User: The target is a YrhA family protein from Archangiaceae, possibly one domain of it: MTIMSSISGADAYKPFLEQIAVSARKYGEGLQSPCEPESVADLQLRAREQLGAELPPGYAEFLSLHNGLDWDGLVIYSCTTVPIVGHEDRFIEGFVESNLGYRDNDRMKRFLVLGDSDMYLYVYEAQAREFSVIDRVSLDRHEVFATFEEMLAAALRTRVE

The starting binder is a nanobody, numbered sequentially rather than by an antibody scheme: QVQLQESGGGLVQAGGSLRLSCAASGGNFITYIFGWFRQAPGKEREFVAASFSSDGGTYYADSVRGRFTISRDNAKNTVYLEMNSLKPEDTAVYYCAARSLAAGRNRRISDMNFWGQGTQVTVSS

Predicted complex (target, then binder):
Amino acid sequence: MTIMSSISGADAYKPFLEQIAVSARKYGEGLQSPCEPESVADLQLRAREQLGAELPPGYAEFLSLHNGLDWDGLVIYSCTTVPIVGHEDRFIEGFVESNLGYRDNDRMKRFLVLGDSDMYLYVYEAQAREFSVIDRVSLDRHEVFATFEEMLAAALRTRVE
Amino acid sequence: QVQLQESGGGLVQAGGSLRLSCAASGGNFITYIFGWFRQAPGKEREFVAASFSSDGGTYYADSVRGRFTISRDNAKNTVYLEMNSLKPEDTAVYYCAARSLAAGRNRRISDMNFWGQGTQVTVSS
């Protein structure tokens, strides 16, 4: 019997999200609800119209599971700016809205920003088809990934427990 | 930098309705969260309502939920607060507020960067 040893797609990050959900529930919190399919479709149209870009590969699948994430300093942007489950006085920024703001800096126009943490931005570069963790001030690359799923899993691994 | 100007305040009898307007200028309207806050004499300014995006969610203080509605008109760069079933305790100066989504690390609706000058709402018995 051949055992699958590789993890691909959303399965790369789902186990970490499951651990986070358990931890959050202890404090009356929860992961964000899925985006509705119509909301993801609208996001794709807005990204094309306002950013001139397609959604980064793998990002729509994540949104279909959770409309953004805010956990232990890591933020992944949502379909639209939305309140946080369990703490509705806080919010997660929408993907398009955030990127319009980042692009006030011309150096940021080559990126699609998927999220942020205290020191880093989590970005996609469409021409290179490459995901990266970059320093939010210098824009120097800290780490590079082939997929969104790998980048997210790496970011979550240090934030469980 | 966004600049905010409220209008539509006034005197109204209990049970009545008012619509406040907040004209926004000097920024990219769709990249802001907008909110309404109010301050009664001798009290702390308190949150009333927030609009997180043009297509998205809203959030209301418990004291106004079901009676007040926040909305936006992107074409006019204007935010509204529709106030119905007004009570004397709704009497306050109402402030429009905004924050940029790229403004940083604090993601609480109470931490607004830009404020209007306020408009008085007075609800009489």
């Amino acid at each position: 019997m051949t055992i699958m040893s590789s993890i691909s797609g959303a399965d790369a990050y789902k186990p970490f999200l499951e651990q986070i959900a358990v931890s959050a529930r202890k404090y009356g919190e929860g992961l964000q609800s899925p985006c509705e399919p119509e909301s993801v479709a609208d996001l794709q149209l807005r990204a094309r119209e306002q950013l001139g870009a397609e959604l980064p590969p793998g990002y729509a699948e994540f949104l279909s599971l959770h409309n953004g994430l805010d956990w232990d300093g890591l933020v992944i942007y949502s379909c639209t700016t939305v309140p946080i489950v369990g703490h509705e006085d806080r919010f997660i920024e929408g993907f398009v809205e955030s990127n319009l703001g980042y692009r006030d800096n011309d150096r940021m126009k080559r990126f699609l920003v998927l999220g942020d943490s205290d020191m880093y931005l989590y970005v996609y570069e469409a021409q290179a088809r490459e995901f990266s963790v970059i320093d939010r001030v210098s824009l120097d690359r800290h780490e590079v990934f082939a997929t969104f799923e790998e980048m997210l899993a790496a970011a979550l691994r240090t934030r469980v427990e | 930098q966004v600049q905010l100007q409220e209008s539509g305040g006034g005197l109204v009898q209990a049970g009545g309705s008012l619509r406040l307007s907040c004209a926004a200028s000097g920024g990219n309207f769709i990249t802001y969260i907008f909110g309404w806050f109010r301050q009664a004499p001798g009290k702390e300014r308190e949150f009333v309502a927030a609009s997180f995006s043009s297509d998205g969610g809203t959030y209301y203080a418990d004291s106004v939920r079901g009676r007040f509605t926040i909305s936006r008109d992107n074409a006019k760069n204007t935010v509204y607060l529709e106030m119905n079933s007004l009570k004397p305790e709704d009497t306050a100066v109402y402030y429009c507020a905004a924050r940029s989504l790229a403004a940083g690390r604090n993601r609480r609706i109470s931490d607004m960067n830009f404020w209007g000058q306020g408009t008085q709402v007075t609800v009489s018995s």

Where does it sit?

Model: Against the target's loop residues T81, P83 and E88 to F91, a helix around E97, and an acidic patch at D116 and D118. None of these binders has been made or tested, so structures and outcomes alike are predictions.

User: Round one is F52G, in the binder's CDR2. F52 rests against target T81, P83 and F91. What does the swap do to affinity?

Model: It sharply reduces predicted affinity, and no reliable pose emerges. Removing the ring probably empties an important hydrophobic contact. The starting design remains the incumbent, the best so far.

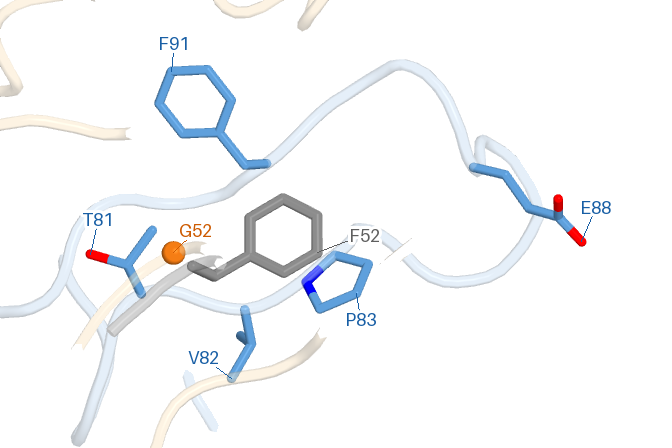
F52G, with the old residue gray, the new one orange, and target T81, V82, P83, E88 and F91 blue. The close-ups each come from a single predicted structure, whose polar contacts are dashed; only those that persist from model to model count as bonds in the text.

User: In CDR1, I33 touches target T81 and F91. How do you rate I33N?

Model: Most likely very harmful. The binder cannot be placed with confidence, perhaps because a polar amide suits the surface of F91 poorly.

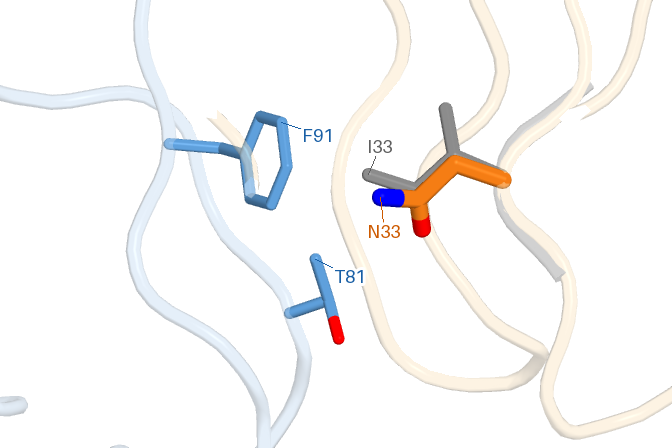
I33N laid onto the earlier design's pose, beside target T81 and F91.

User: CDR2's D55 lies near another negative charge, target D42. What does D55E do to binding?

Model: Predicted binding holds steady. Glutamate reaches target R46 but also approaches E97, apparently trading one repulsion for another.

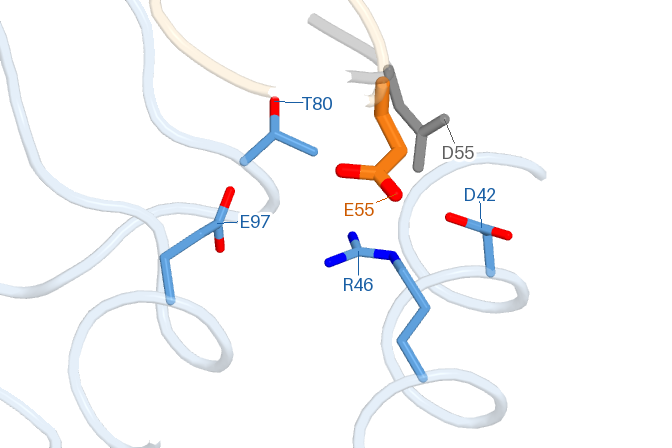
D55E with target D42, R46, T80 and E97.

User: F52R replaces the ring lying on target T81, P83 and F91. What happens to affinity?

Model: It is predicted to fall steeply, with no dependable pose. Arginine has bulk, but its charge presumably fits this largely nonpolar patch badly.

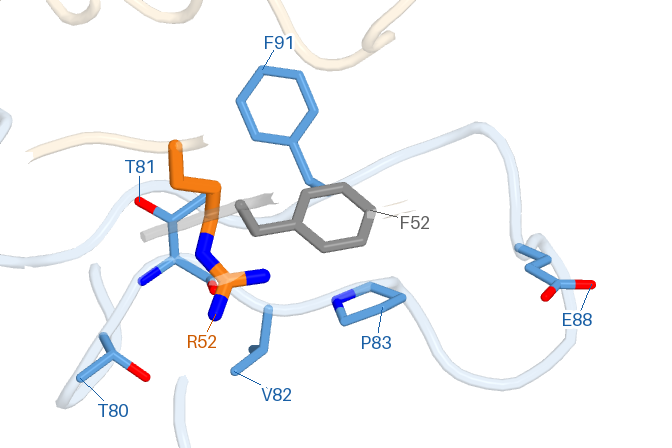
F52R with target T81, P83, F91 and their neighbors.

User: CDR3's R105 forms salt bridges with target D116 and D118, and touches S117 and the positive R136. Rate R105E.

Model: Neutral, most likely. E105 has no stable target contact, while binder D55 gains one with target T80. The bridges may be worth little, or relief from R136's repulsion may offset their loss.

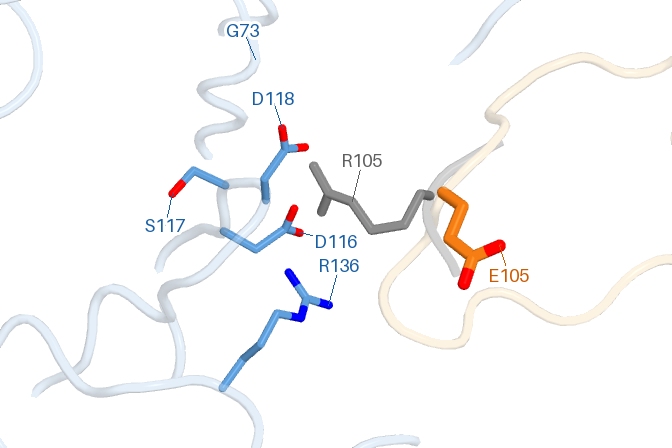
R105E with target D116, S117, D118 and R136.

User: What does I33F do, where isoleucine meets target T81 and F91?

Model: It weakens modelled binding. The ring keeps F91 but loses T81. Binder Y59 leaves target D89, binder R99 leaves F91, and binder D55 moves away from target D42. The extra bulk probably shifts the interface.

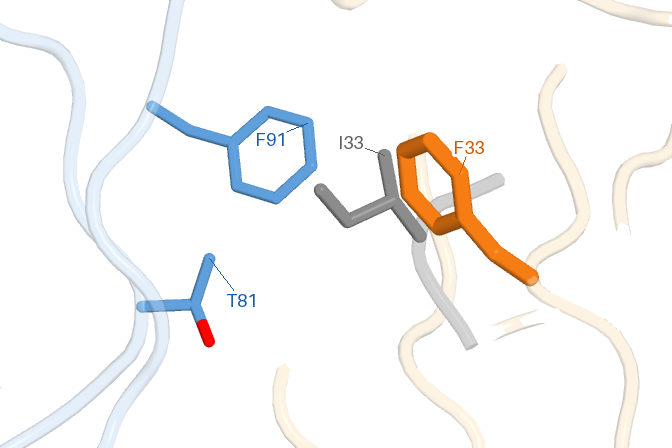
I33F with target T81 and F91.

User: L101 in CDR3 contacts target F91, E93 and E97. How does L101F affect affinity?

Model: It leaves computed affinity about the same. The ring retains only E97, and binder R105 loses target D116 and S117. The contacts do not explain why this costs so little.

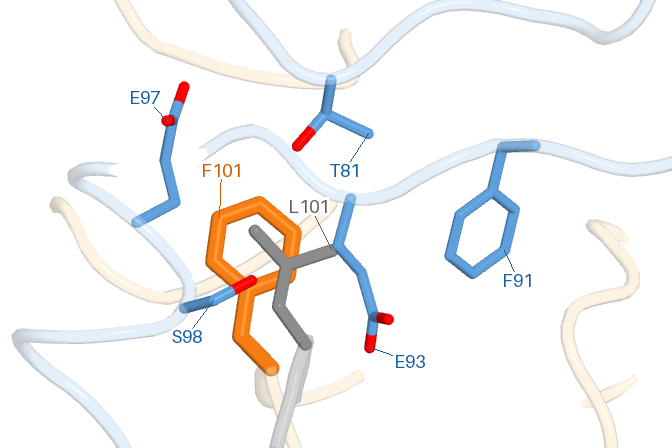
L101F with target T81, F91, E93, E97 and S98.

User: CDR3's R108 forms a salt bridge with target D89 and leans on the like-charged R90. Your rating for R108E?

Model: Probably neutral. Glutamate still touches R90, and losing the repulsion may balance losing the bridge.

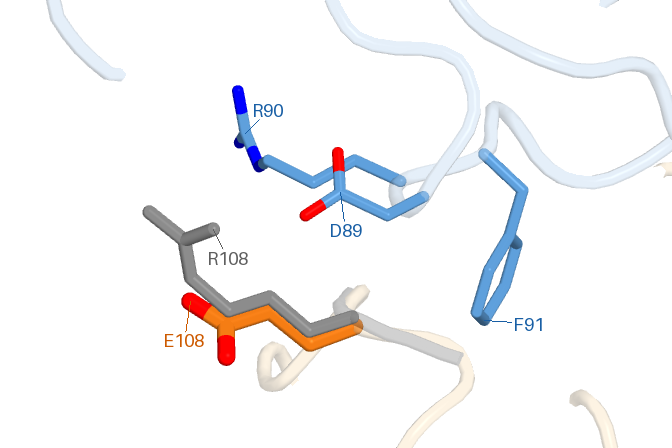
R108E with target D89, R90 and F91.

User: Its neighbor R107 forms salt bridges with target E93 and D116, lies against V75, F91 and E93, and shares a backbone hydrogen bond with F91. What does R107W do?

Model: It greatly weakens predicted binding, leaving no trustworthy pose. A rigid, uncharged indole cannot replace the salt bridges and may not fit the space.

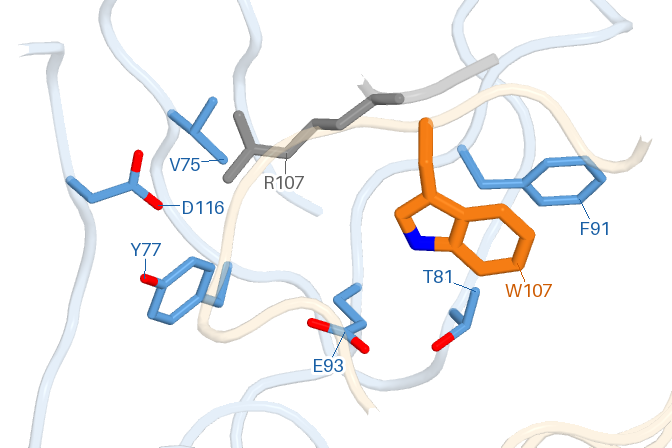
R107W with target V75, Y77, T81, F91, E93 and D116.

User: I33V shortens the side chain touching target T81 and F91. What does that do to affinity?

Model: Predicted affinity hardly moves, so the swap is not kept. Valine contacts only F91, and binder R99 loses its own contact with that ring. A smaller branched hydrophobic residue seems sufficient.

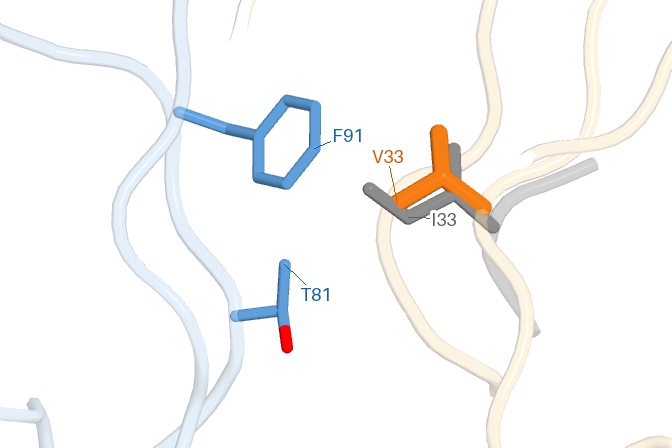
I33V with target T81 and F91.

User: S53 in CDR2 only grazes target T80, T81 and E97. Rate S53N.

Model: Neutral, in all likelihood. Asparagine hydrogen bonds to the T81 backbone, which may merely repay the cost of shedding water. The starting design is still the incumbent.

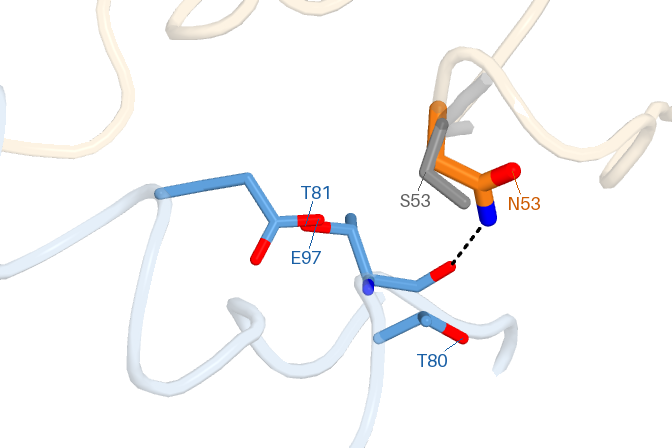
S53N with target T80, T81 and E97.

User: CDR3's R99 lies against target F91. What does R99I do to binding?

Model: It strengthens predicted binding, and this variant becomes the incumbent. Isoleucine touches the same ring, probably supplying nonpolar contact without the cost of partly burying a charge.

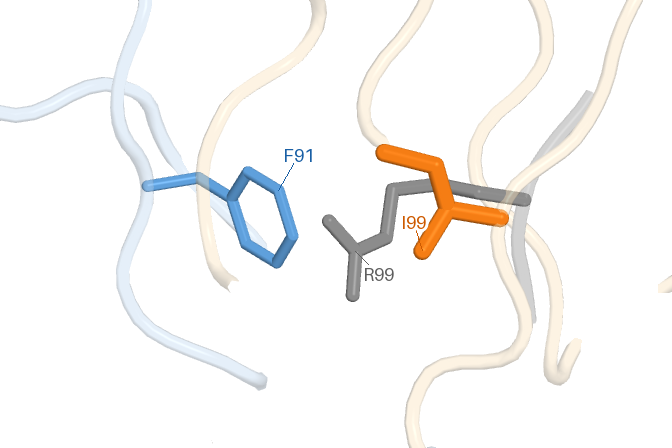
R99I with target F91.

User: With I99 in place, the swap is T31P. T31, in CDR1, touches target L100. What happens to affinity?

Model: Expected affinity drops a long way, and the pose becomes uncertain. Proline restricts the backbone and removes its amide hydrogen, so it may distort CDR1.

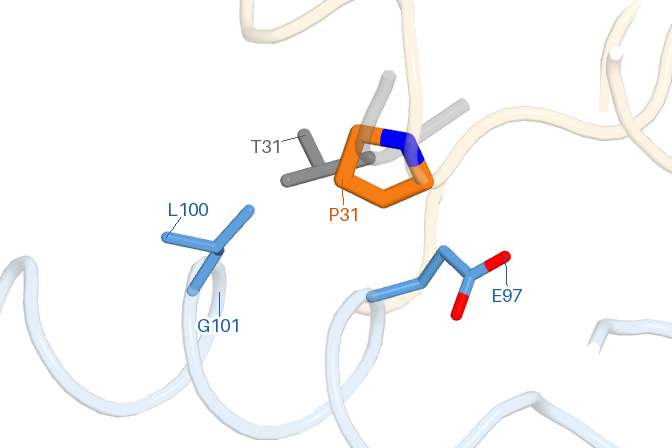
T31P with target E97, L100 and G101.

User: In the incumbent, F52 covers target T81, V82, P83 and F91. How does F52I rate?

Model: Harmful, most likely. Isoleucine reaches only T81, and binder Y59 loses target D89. Together with glycine and arginine, this suggests the patch needs the ring's breadth as well as its hydrophobicity.

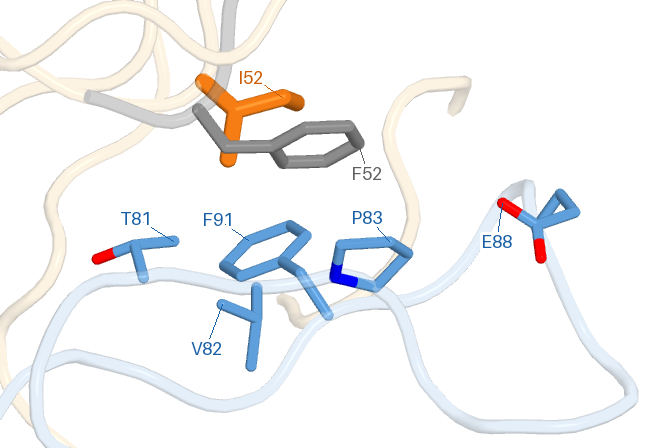
F52I with target T81, V82, P83, E88 and F91.

User: The incumbent's S53 hydrogen bonds to the backbone of target T81. What does S53T do?

Model: It weakens computed binding. Threonine touches target T81 and E97, but its hydrogen bond goes to E97. Binder I30 loses target L100, and binder F52 loses target V82. Since asparagine is tolerated in the starting design, branching near the backbone may matter more than size.

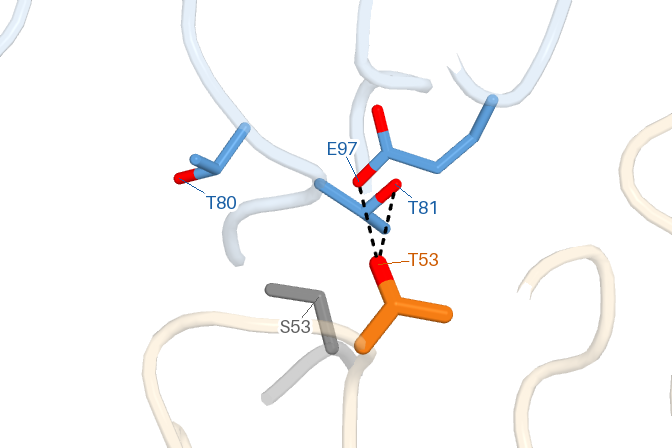
S53T with target T80, T81 and E97.

User: This round repeats I33V, now alongside I99. I33 still meets target T81 and F91. What does it do to affinity?

Model: It raises predicted affinity and joins R99I in the incumbent. Valine again keeps only F91, while binder R105 loses target S117 and binder R107 stops packing against F91. These losses do not explain the gain. Positions 33 and 99 both touch F91, so the best size at one may depend on the other.

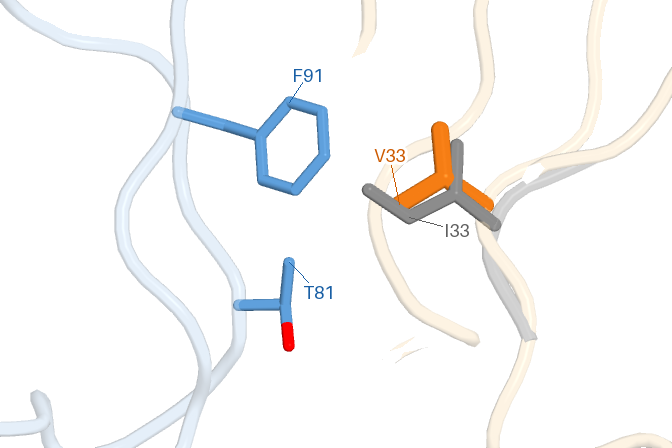
I33V in the R99I background, with target T81 and F91.

User: CDR3's A102 sits against target G101. Rate A102G.

Model: Beneficial, most likely, and it is carried forward. The glycine backbone hydrogen bonds to target E93 and to the backbone of target Y102. Binder R105 gains a hydrogen bond to the target's G73 backbone and packing against S117 and D118. Dropping the methyl probably lets the loop settle closer.

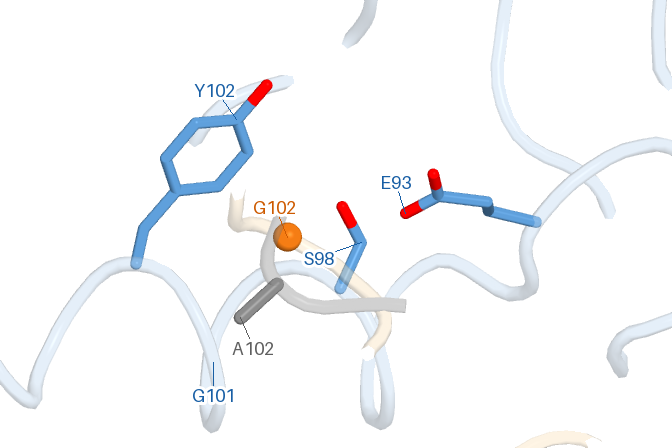
A102G with target E93, S98, G101 and Y102.

User: Which design comes out best overall?

Model: I33V/R99I/A102G, which has a confidently modelled interface and is predicted to bind far better than the start: QVQLQESGGGLVQAGGSLRLSCAASGGNFITYVFGWFRQAPGKEREFVAASFSSDGGTYYADSVRGRFTISRDNAKNTVYLEMNSLKPEDTAVYYCAAISLGAGRNRRISDMNFWGQGTQVTVSS

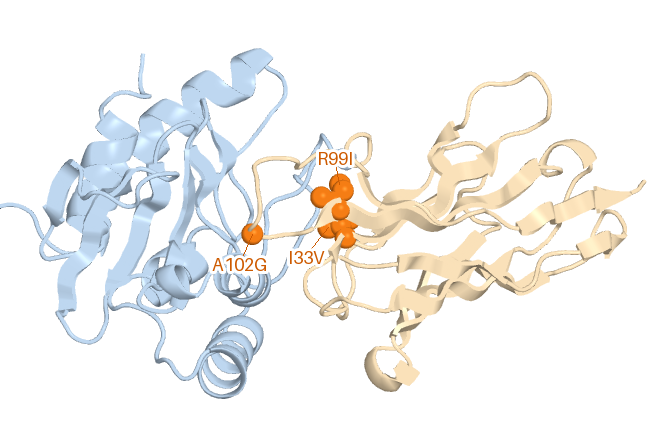
The final complex, with the target pale blue, the binder pale orange and I33V/R99I/A102G as orange spheres.

User: What does this target want from a binder?

Model: The predictions favor a hydrophobic cluster around target F91: phenylalanine at binder position 52, isoleucine at 99, and a compact branched residue at 33, preferably valine once I99 is present. They also favor arginine at 107, pairing with target E93 and D116, glycine at 102 for backbone hydrogen bonds beside the helix, and serine at 53 against the target's T81 backbone.

They disfavor replacing the ring at 52, asparagine or phenylalanine at 33, proline at 31, threonine at 53 and tryptophan at 107. Reversing the charge at 105 or 108 changes little in the starting design, so a salt bridge alone is weak evidence that a residue carries the interface.